Mutating a nanobody against a Flavobacteriaceae Hpt domain

The target is an Hpt domain-containing protein from Flavobacteriaceae.

Target sequence: MVKNDCFSSEIVDLSFLNEHLSFDMEQYSQMISLFLDQSKEKMVELKENVENEDFPAIKATAHFLKSSFTIMGLKSNYLLVEMETESLNGKDIEKINDLFDRVEDNYSKSIDEYKKILAAI

Starting nanobody, numbered sequentially rather than by an antibody scheme: QVQLVESGGGLVQAGGSLRLSCTASGRTDDIIMTAWFRQAPGKERDRVSAILLPLDFTWYHDSVKGRFTISRDNAKNTVYLQMNSLKPEDTAVYYCAAVDNPDLDPYGDYRYWGQGTQVTVSS

Predicted structure:
């Protein structure tokens, strides 16, 4: 079994960043900190958009989070793709609420992992 | 499909400045990273700078830190490379390249490339 140079986790995978870019530790810390701040704001926004059944806003906010989750290696980004697609097509709010609950659960666990990474830098 | 077009290359004296542009067209909303590469004659192609979207985090190769600045204008689907304090060793063909993730492909290889723009820095 071959280990790579990145963290191996069911929740967070930094291999994309490590393979494509060579940030120093201060840059990693700044990037993670900005992600945590922006994603917290966007998760609150997404929750409100879902509660208000604001499908255009759900689409836009899910798209932002999908992209930033992909870069940062959060493995729940596929749920955001489903939320984005549903907000455009079926607009099944019960499905969107279920997807949001699952994203929120994974996000909370991912935040704990990123805080550990920041402490280890 | 995404198409990338570079512009802004040219001939400049050492110490001078140039601004390169990389304009994207097609399905651009899934782009998560745009990078500038350069290749001098007889050399391997090297990554010079990159910008991660939507966070706008920037990366620079050590050889250009403090001299080059990458930025974007979303309204124009354009990424810029401002090159200041140019040196003869910056002479190369400059390429922009993009990574997209429409299918959540974790590899995100540079799938799209421009045809390049020549930058020549004379002493």
């Amino acid at each position: 079994m071959v280990k790579n140079d990145c963290f191996s986790s069911e929740i967070v995978d930094l291999s994309f960043l490590n393979e494509h870019l060579s940030f120093d530790m201060e840059q990693y810390s700044q990037m993670i900190s900005l992600f945590l701040d922006q994603s917290k704001e966007k998760m609150v926004e997404l929750k409100e958009n879902v509660e208000n059944e604001d499908f255009p806003a759900i689409k836009a906010t899910a798209h932002f989070l999908k992209s930033s989750f992909t870069i940062m290696g959060l493995k729940s980004n596929y749920l955001l793709v489903e939320m984005e697609t549903e907000s455009l097509n079926g607009k099944d709010i019960e499905k969107i609420n279920d997807l949001f609950d699952r994203v929120e659960d994974n996000y909370s666990k991912s935040i704990d992992e990123y805080k550990k990474i920041l402490a280890a830098i | 499909q995404v198409q990338l077009v570079e512009s802004g290359g040219g001939l400049v004296q050492a110490g001078g400045s140039l601004r390169l542009s990389c304009t994207a067209s097609g399905r651009t909303d899934d782009i998560i990273m745009t990078a500038w590469f350069r290749q001098a004659p007889g050399k391997e192609r090297d990554r010079v700078s990159a910008i991660l979207l939507p966070l706008d985090f920037t990366w620079y190769h050590d050889s250009v830190k403090g001299r080059f600045t990458i930025s974007r204008d979303n309204a124009k689907n354009t990424v810029y490379l401002q090159m200041n304090s140019l040196k003869p060793e910056d002479t190369a063909v400059y390429y922009c390249a993009a990574v997209d993730n429409p299918d959540l492909d974790p590899y995100g290889d540079y799938r799209y490339w421009g045809q390049g723009t020549q930058v020549t820095v004379s002493s």

All the structures and binding effects described here were computed, and none was measured.

The first mutant changed the nanobody's phenylalanine 57 to serine and glycine 108 to serine. Phe57, in CDR2, had rested against the target's Gln30, Met31 and Leu34, while Gly108, in CDR3, only grazed its Phe16 and His20. The pair was predicted to leave stability about the same. Ser57 reached only Met31, Ser108 made no lasting contact, and the nanobody's Leu55 picked up Met31 as other CDR2 contacts fell away. The contacts did not explain why these losses cost so little. The starting design remained the reference, the best so far and the base for the next mutant.

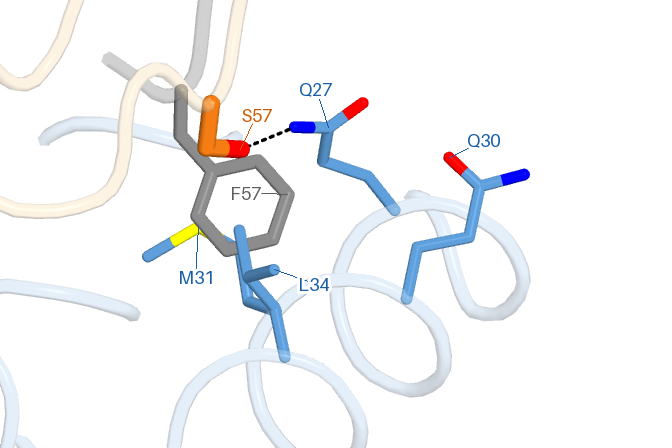
Phenylalanine 57 to serine near Gln27, Gln30, Met31 and Leu34, with the old side chain in gray, the new one in orange and target residues in blue. Here and below, any dashes link polar atoms that lie close in one sampled model; the text follows the consensus of the predictions, so the two can differ.

Next came valine 99 to threonine, in CDR3, where the valine had leaned on the target's Phe16. Predicted stability hardly moved. Threonine has a similar shape but trades a methyl for a hydroxyl, and it lost steady contact with the ring, while the nanobody's Leu55 gained the target's Gln38. The valine's contact was probably a minor one.

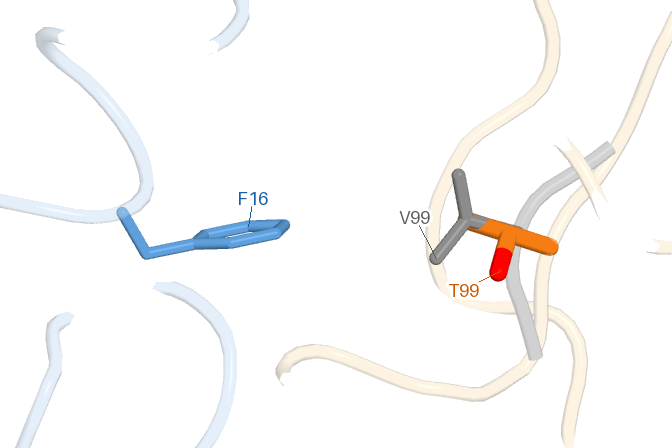
Valine 99 to threonine beside the target's Phe16.

Another CDR3 mutant took proline 106 to valine. The proline had only brushed the target's Phe16. No real change in stability was predicted. Val106 had no consistent partner on the target, suggesting a position at the margin of the interface.

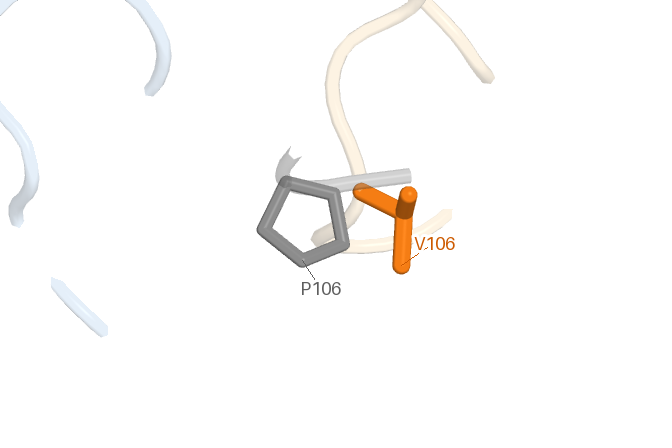
Proline 106 to valine, with no target residue near enough to draw.

In CDR2, proline 54 was changed to alanine. Its ring had sat against the target's Phe64, Ser67 and Ser68. The complex was predicted to be about as stable as before. Ala54 kept both serines and let go of Phe64, so a small side chain seemed sufficient here. The reference still had no mutations.

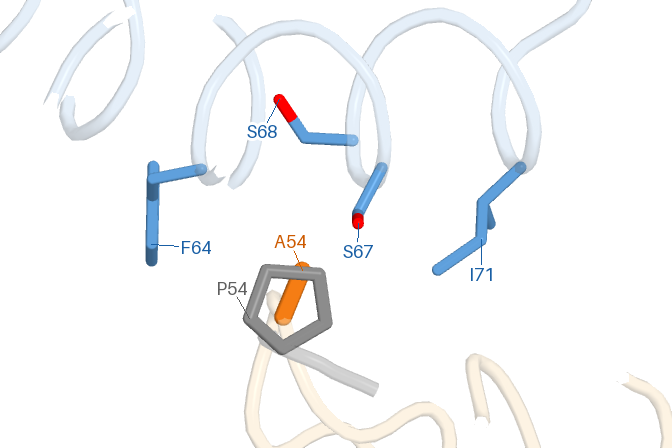
Proline 54 to alanine among the target's Phe64, Ser67, Ser68 and Ile71.

The following mutant changed phenylalanine 57 to leucine, replacing the ring that lay on the target's Gln30, Met31 and Leu34. This too was predicted to be neutral. Leu57 held on to Met31 and Leu34, the hydrophobic part of the patch. Elsewhere, the nanobody's Met33 reached the target's Phe16, and its Leu55 reached Gln38 and Phe64, perhaps making up for the smaller side chain.

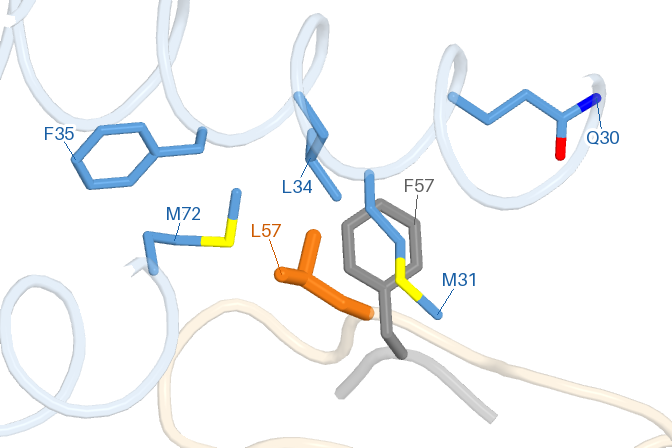
Phenylalanine 57 to leucine with the target's Gln30, Met31, Leu34, Phe35 and Met72.

Two CDR2 mutations were then combined: leucine 55 to phenylalanine and phenylalanine 57 to tyrosine. Leu55 had only skimmed the target's Leu34, Phe35, Gln38 and Ser68, and Phe57 lay on Gln30, Met31 and Leu34. Together they were predicted to stabilize the complex. Phe55 settled against the target's Met31, Leu34, Phe35, Ser68, Ile71 and Met72. Tyr57 kept Met31 and Leu34, added Phe23 and hydrogen bonded to Gln30, although the nanobody's Trp59 lost its bond to the backbone of the target's Ser22. The larger ring at 55 plausibly filled a greasy hollow that leucine had left partly empty, while tyrosine offered a polar tip to a polar neighbor. Neither could take the credit alone, and both entered the new reference.

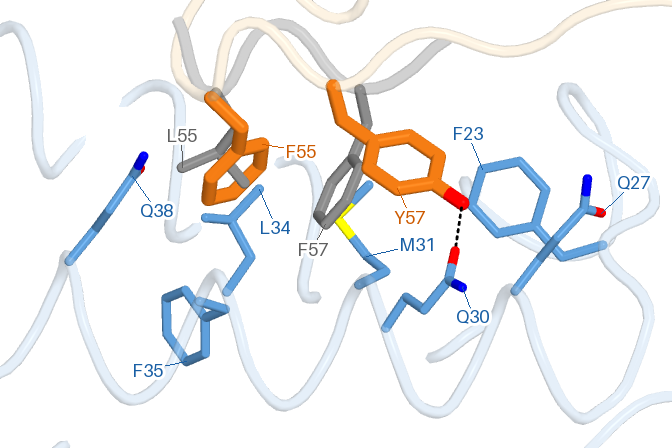
Leucine 55 to phenylalanine and phenylalanine 57 to tyrosine, with the target's Phe23, Gln27, Gln30, Met31, Leu34, Phe35 and Gln38.

From there, tyrosine 57 went to serine, removing the side chain that covered the target's Phe23, Met31 and Leu34 and bonded to Gln30. The mutation was predicted to destabilize the complex greatly. Ser57 touched only Met31. The nanobody's Phe55 also lost the target's Met72, and its Pro102 lost Thr70. Serine had been tolerated in the first mutant, alongside Leu55 and Ser108, so its cost apparently depended on the surroundings. One possibility was that the rings at 55 and 57 supported each other.

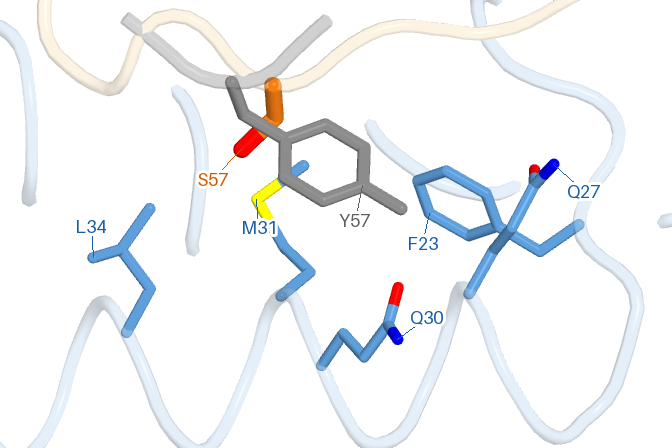
Tyrosine 57 to serine facing the target's Phe23, Gln27, Gln30, Met31 and Leu34.

In CDR1, threonine 34 was changed to isoleucine. The threonine had made no regular contact with the target. The prediction was a more stable complex. Ile34 made no such contact either, but the nanobody's Trp59 regained its hydrogen bond to the target's Ser22 backbone and its Asn101 bonded to Thr70, while its Pro102 slipped off Thr70. Any benefit was presumably indirect, perhaps from better packing within the nanobody beneath its loops. Ile34 was carried forward.

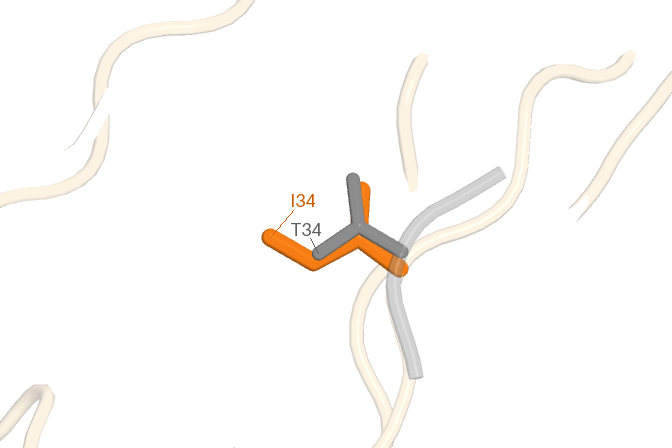
Threonine 34 to isoleucine, with no target residue close enough to show.

The next mutant paired tyrosine 57 to phenylalanine with asparagine 101 to aspartate. Tyr57 had hydrogen bonded to the target's Gln30 and lain on Phe23, Met31 and Leu34, while Asn101, in CDR3, had touched and bonded to Thr70. This combination was predicted to destabilize the complex severely. Phe57 lay along Gln27, Gln30, Met31 and Leu34, without the hydrogen bond or Phe23, and Asp101 traded Thr70 for a salt bridge to the target's Lys66. The nanobody's Ile32 also lost the target's Ser67, and its Pro54 lost a backbone bond to Gln38. The missing hydroxyl, the cost of taking a charge out of water, or both could have been responsible. Neither mutation was kept.

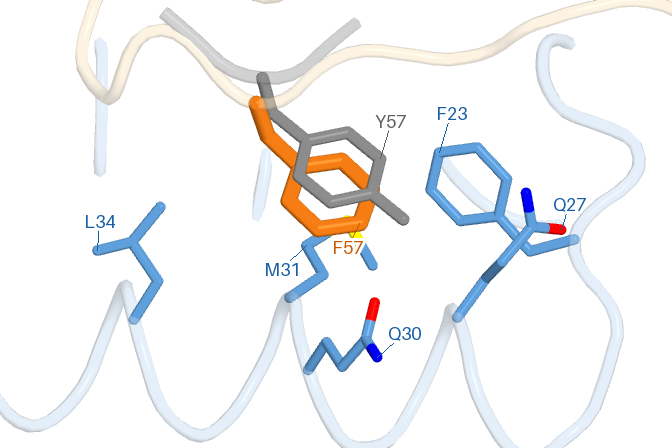
Tyrosine 57 to phenylalanine next to the target's Phe23, Gln27, Gln30, Met31 and Leu34.

A single mutation then took asparagine 101 to tyrosine, again replacing the partner of the target's Thr70. It was predicted to neither stabilize nor destabilize the complex appreciably. Tyr101 spread over the target's Lys66, Thr70 and Val81 but made no hydrogen bond. The added packing may simply have balanced the lost bond, and the reference kept asparagine.

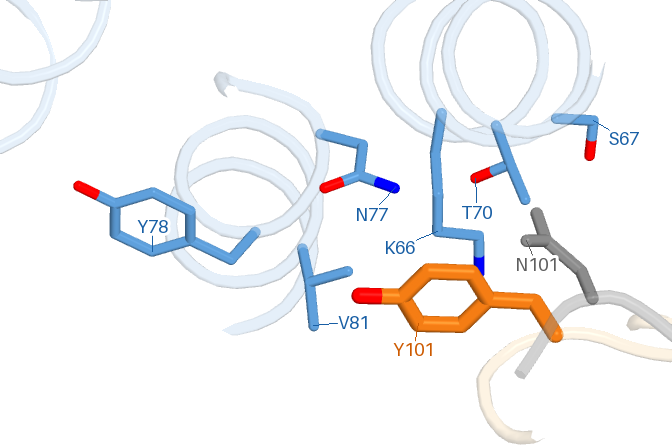
Asparagine 101 to tyrosine near the target's Lys66, Ser67, Thr70, Asn77, Tyr78 and Val81.

Also in CDR3, glycine 108 became isoleucine. In the reference, the glycine's backbone hydrogen bonded to the target's His20. This mutation was predicted to stabilize the complex. Ile108 preserved that bond and laid its side chain against the target's Phe16, while the neighboring Asp109 came into contact with His20. The earlier serine had found no steady partner here, so the gain likely came from a hydrophobic side chain long enough to reach the ring. The reference now carried Ile34, Phe55, Tyr57 and Ile108.

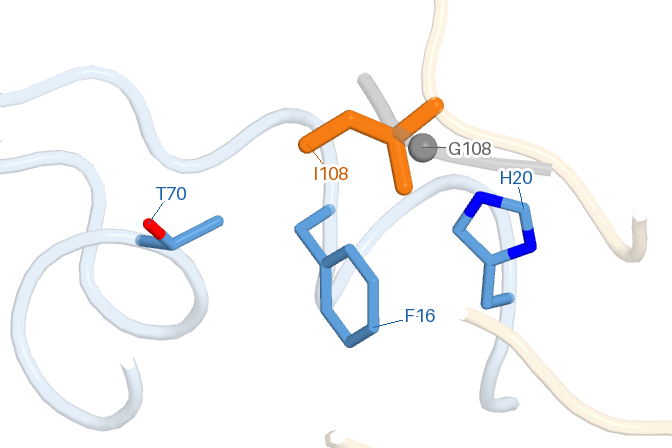
Glycine 108 to isoleucine with the target's Phe16, His20 and Thr70.

Back in CDR2, leucine 52 was changed to methionine. The leucine had nestled against the target's Leu21 and Ile71. A less stable complex was predicted. Met52 kept both partners and added Phe16 and Met31, but the nanobody's Met33 lost Leu21, and its Tyr57 and Trp59 both lost Phe23. The longer side chain seemed to gain its contacts at its neighbors' expense, and Leu52 stayed.

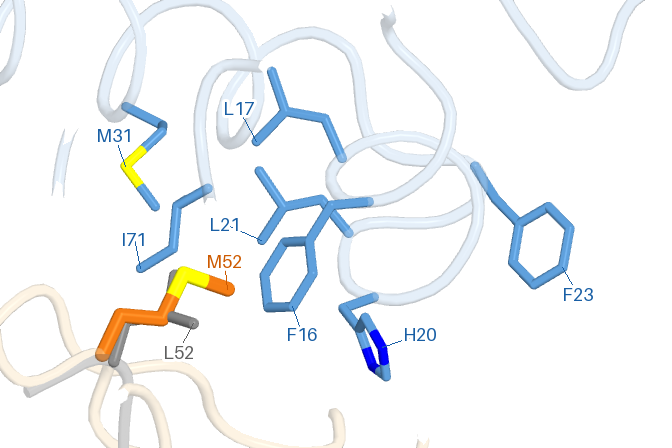
Leucine 52 to methionine amid the target's Phe16, Leu17, His20, Leu21, Phe23, Met31 and Ile71.

Then came proline 54 to phenylalanine, where the proline now touched the target's Phe64, Ser67 and Ile71. The swap was predicted to destabilize the complex sharply. Phe54 retained Phe64 and Ser67 but lost Ile71, and the nanobody's Tyr57 no longer bonded to the target's Gln30. Since alanine had been tolerated in the starting design, the problem was more likely the added bulk than the loss of proline's rigidity.

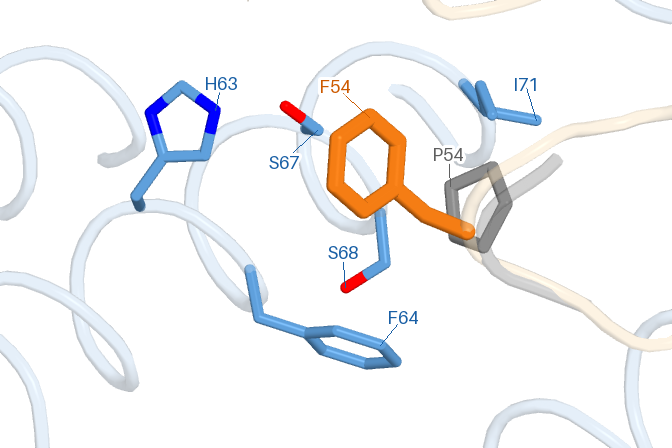
Proline 54 to phenylalanine against the target's His63, Phe64, Ser67, Ser68 and Ile71.

Another mutant changed leucine 52 to tyrosine, at the spot touching the target's Leu21 and Ile71. Predicted stability fell by a large margin. Tyr52 contacted the target's Phe16, His20, Leu21, Met31 and Ile71, and even hydrogen bonded to the His20 backbone. As with methionine, though, the nanobody's Met33 came off Leu21 and its Tyr57 and Trp59 came off Phe23, now touching Gln27. The shared pattern suggested a space that leucine already filled well.

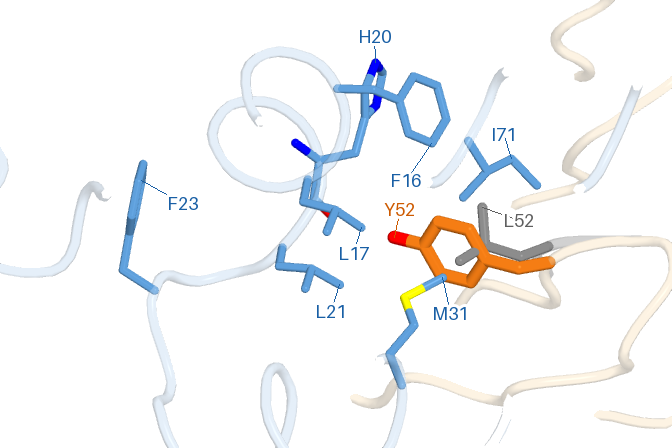
Leucine 52 to tyrosine surrounded by the target's Phe16, Leu17, His20, Leu21, Phe23, Met31 and Ile71.

In CDR3, tyrosine 110 went to proline. The tyrosine had made only glancing contact with the target's His20. The change was predicted to destabilize the complex. Pro110 had no stable contact, the nanobody's Asp109 lost His20, and its Phe55 lost the target's Leu34. Proline restricts the backbone and lacks an amide hydrogen, so it may have bent the loop out of shape. It was not carried forward.

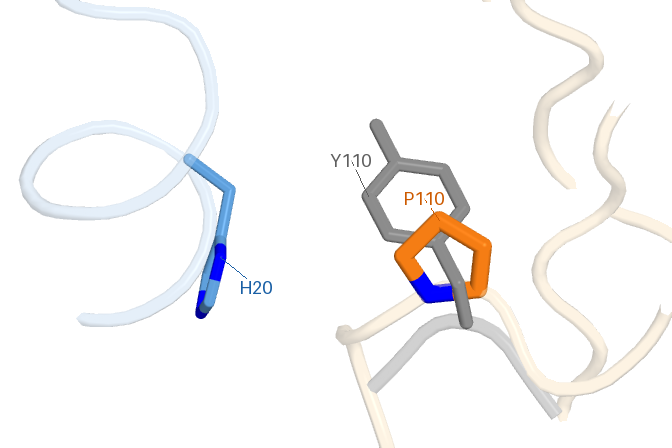
Tyrosine 110 to proline near the target's His20.

Tyrosine 57 to glutamate replaced the ring that bonded to the target's Gln30 and covered Phe23, Met31 and Leu34. The complex was predicted to lose stability. Glu57 barely reached Gln27, Gln30 and Leu34, while the nanobody's Met33 lost the target's Leu21 and its Val99 lost Phe16. A charged side chain was probably a poor match for this largely hydrophobic patch.

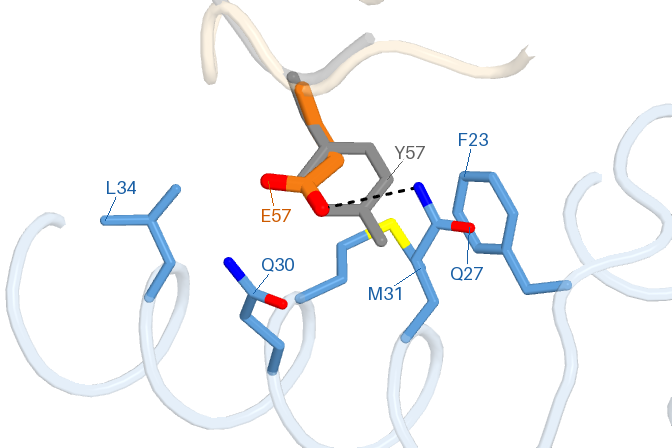
Tyrosine 57 to glutamate beside the target's Phe23, Gln27, Gln30, Met31 and Leu34.

The best design overall combined threonine 34 to isoleucine, leucine 55 to phenylalanine, phenylalanine 57 to tyrosine and glycine 108 to isoleucine. It was predicted to form a far more stable complex than the starting nanobody, and its interface was modelled with confidence.

Final sequence: QVQLVESGGGLVQAGGSLRLSCTASGRTDDIIMIAWFRQAPGKERDRVSAILLPFDYTWYHDSVKGRFTISRDNAKNTVYLQMNSLKPEDTAVYYCAAVDNPDLDPYIDYRYWGQGTQVTVSS

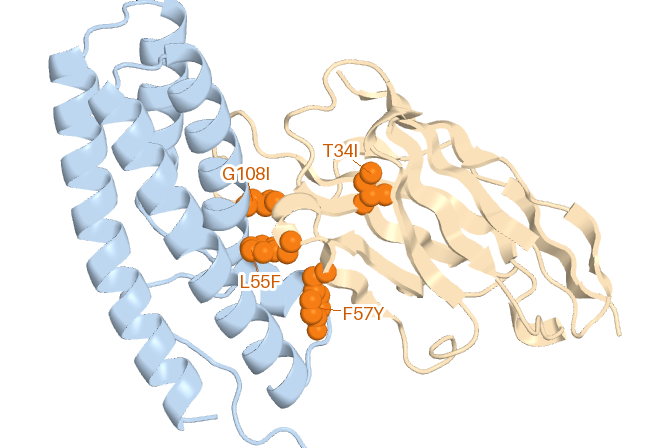
The final complex, with the target in pale blue, the nanobody in pale orange and the side chains that differ from the start as orange spheres.

Against this target, the predictions favored well-fitted hydrophobic side chains on a mostly helical surface. In CDR2, that meant Phe55 against the target's Met31, Leu34, Phe35, Ile71 and Met72, together with Tyr57, whose ring covered Phe23 and whose polar tip could bond to Gln30. They also favored leucine at 52, a small residue at 54, isoleucine at 108 to reach the target's Phe16, and isoleucine at 34, away from direct contact. Positions 99 and 106 tolerated the substitutions tried, and 101 accepted tyrosine.

Other nanobody residues helped carry the modelled interface but were never varied. Ile32, Met33 and Trp59 lay across the target's Phe16, Leu21 and Phe23, and Leu104 met Asn77, Tyr78 and Val81. Polar links ran from the nanobody's Asp29 backbone to His63, from Asp30 to Lys66, and from the framework's Arg47 to the His20 backbone.

The predictions disfavored longer or bulkier side chains at 52, a large aromatic ring at 54, serine or glutamate at 57 once Phe55 was present, Phe57 combined with Asp101, and proline at 110. Above all, they favored new contacts that left the neighboring ones in place.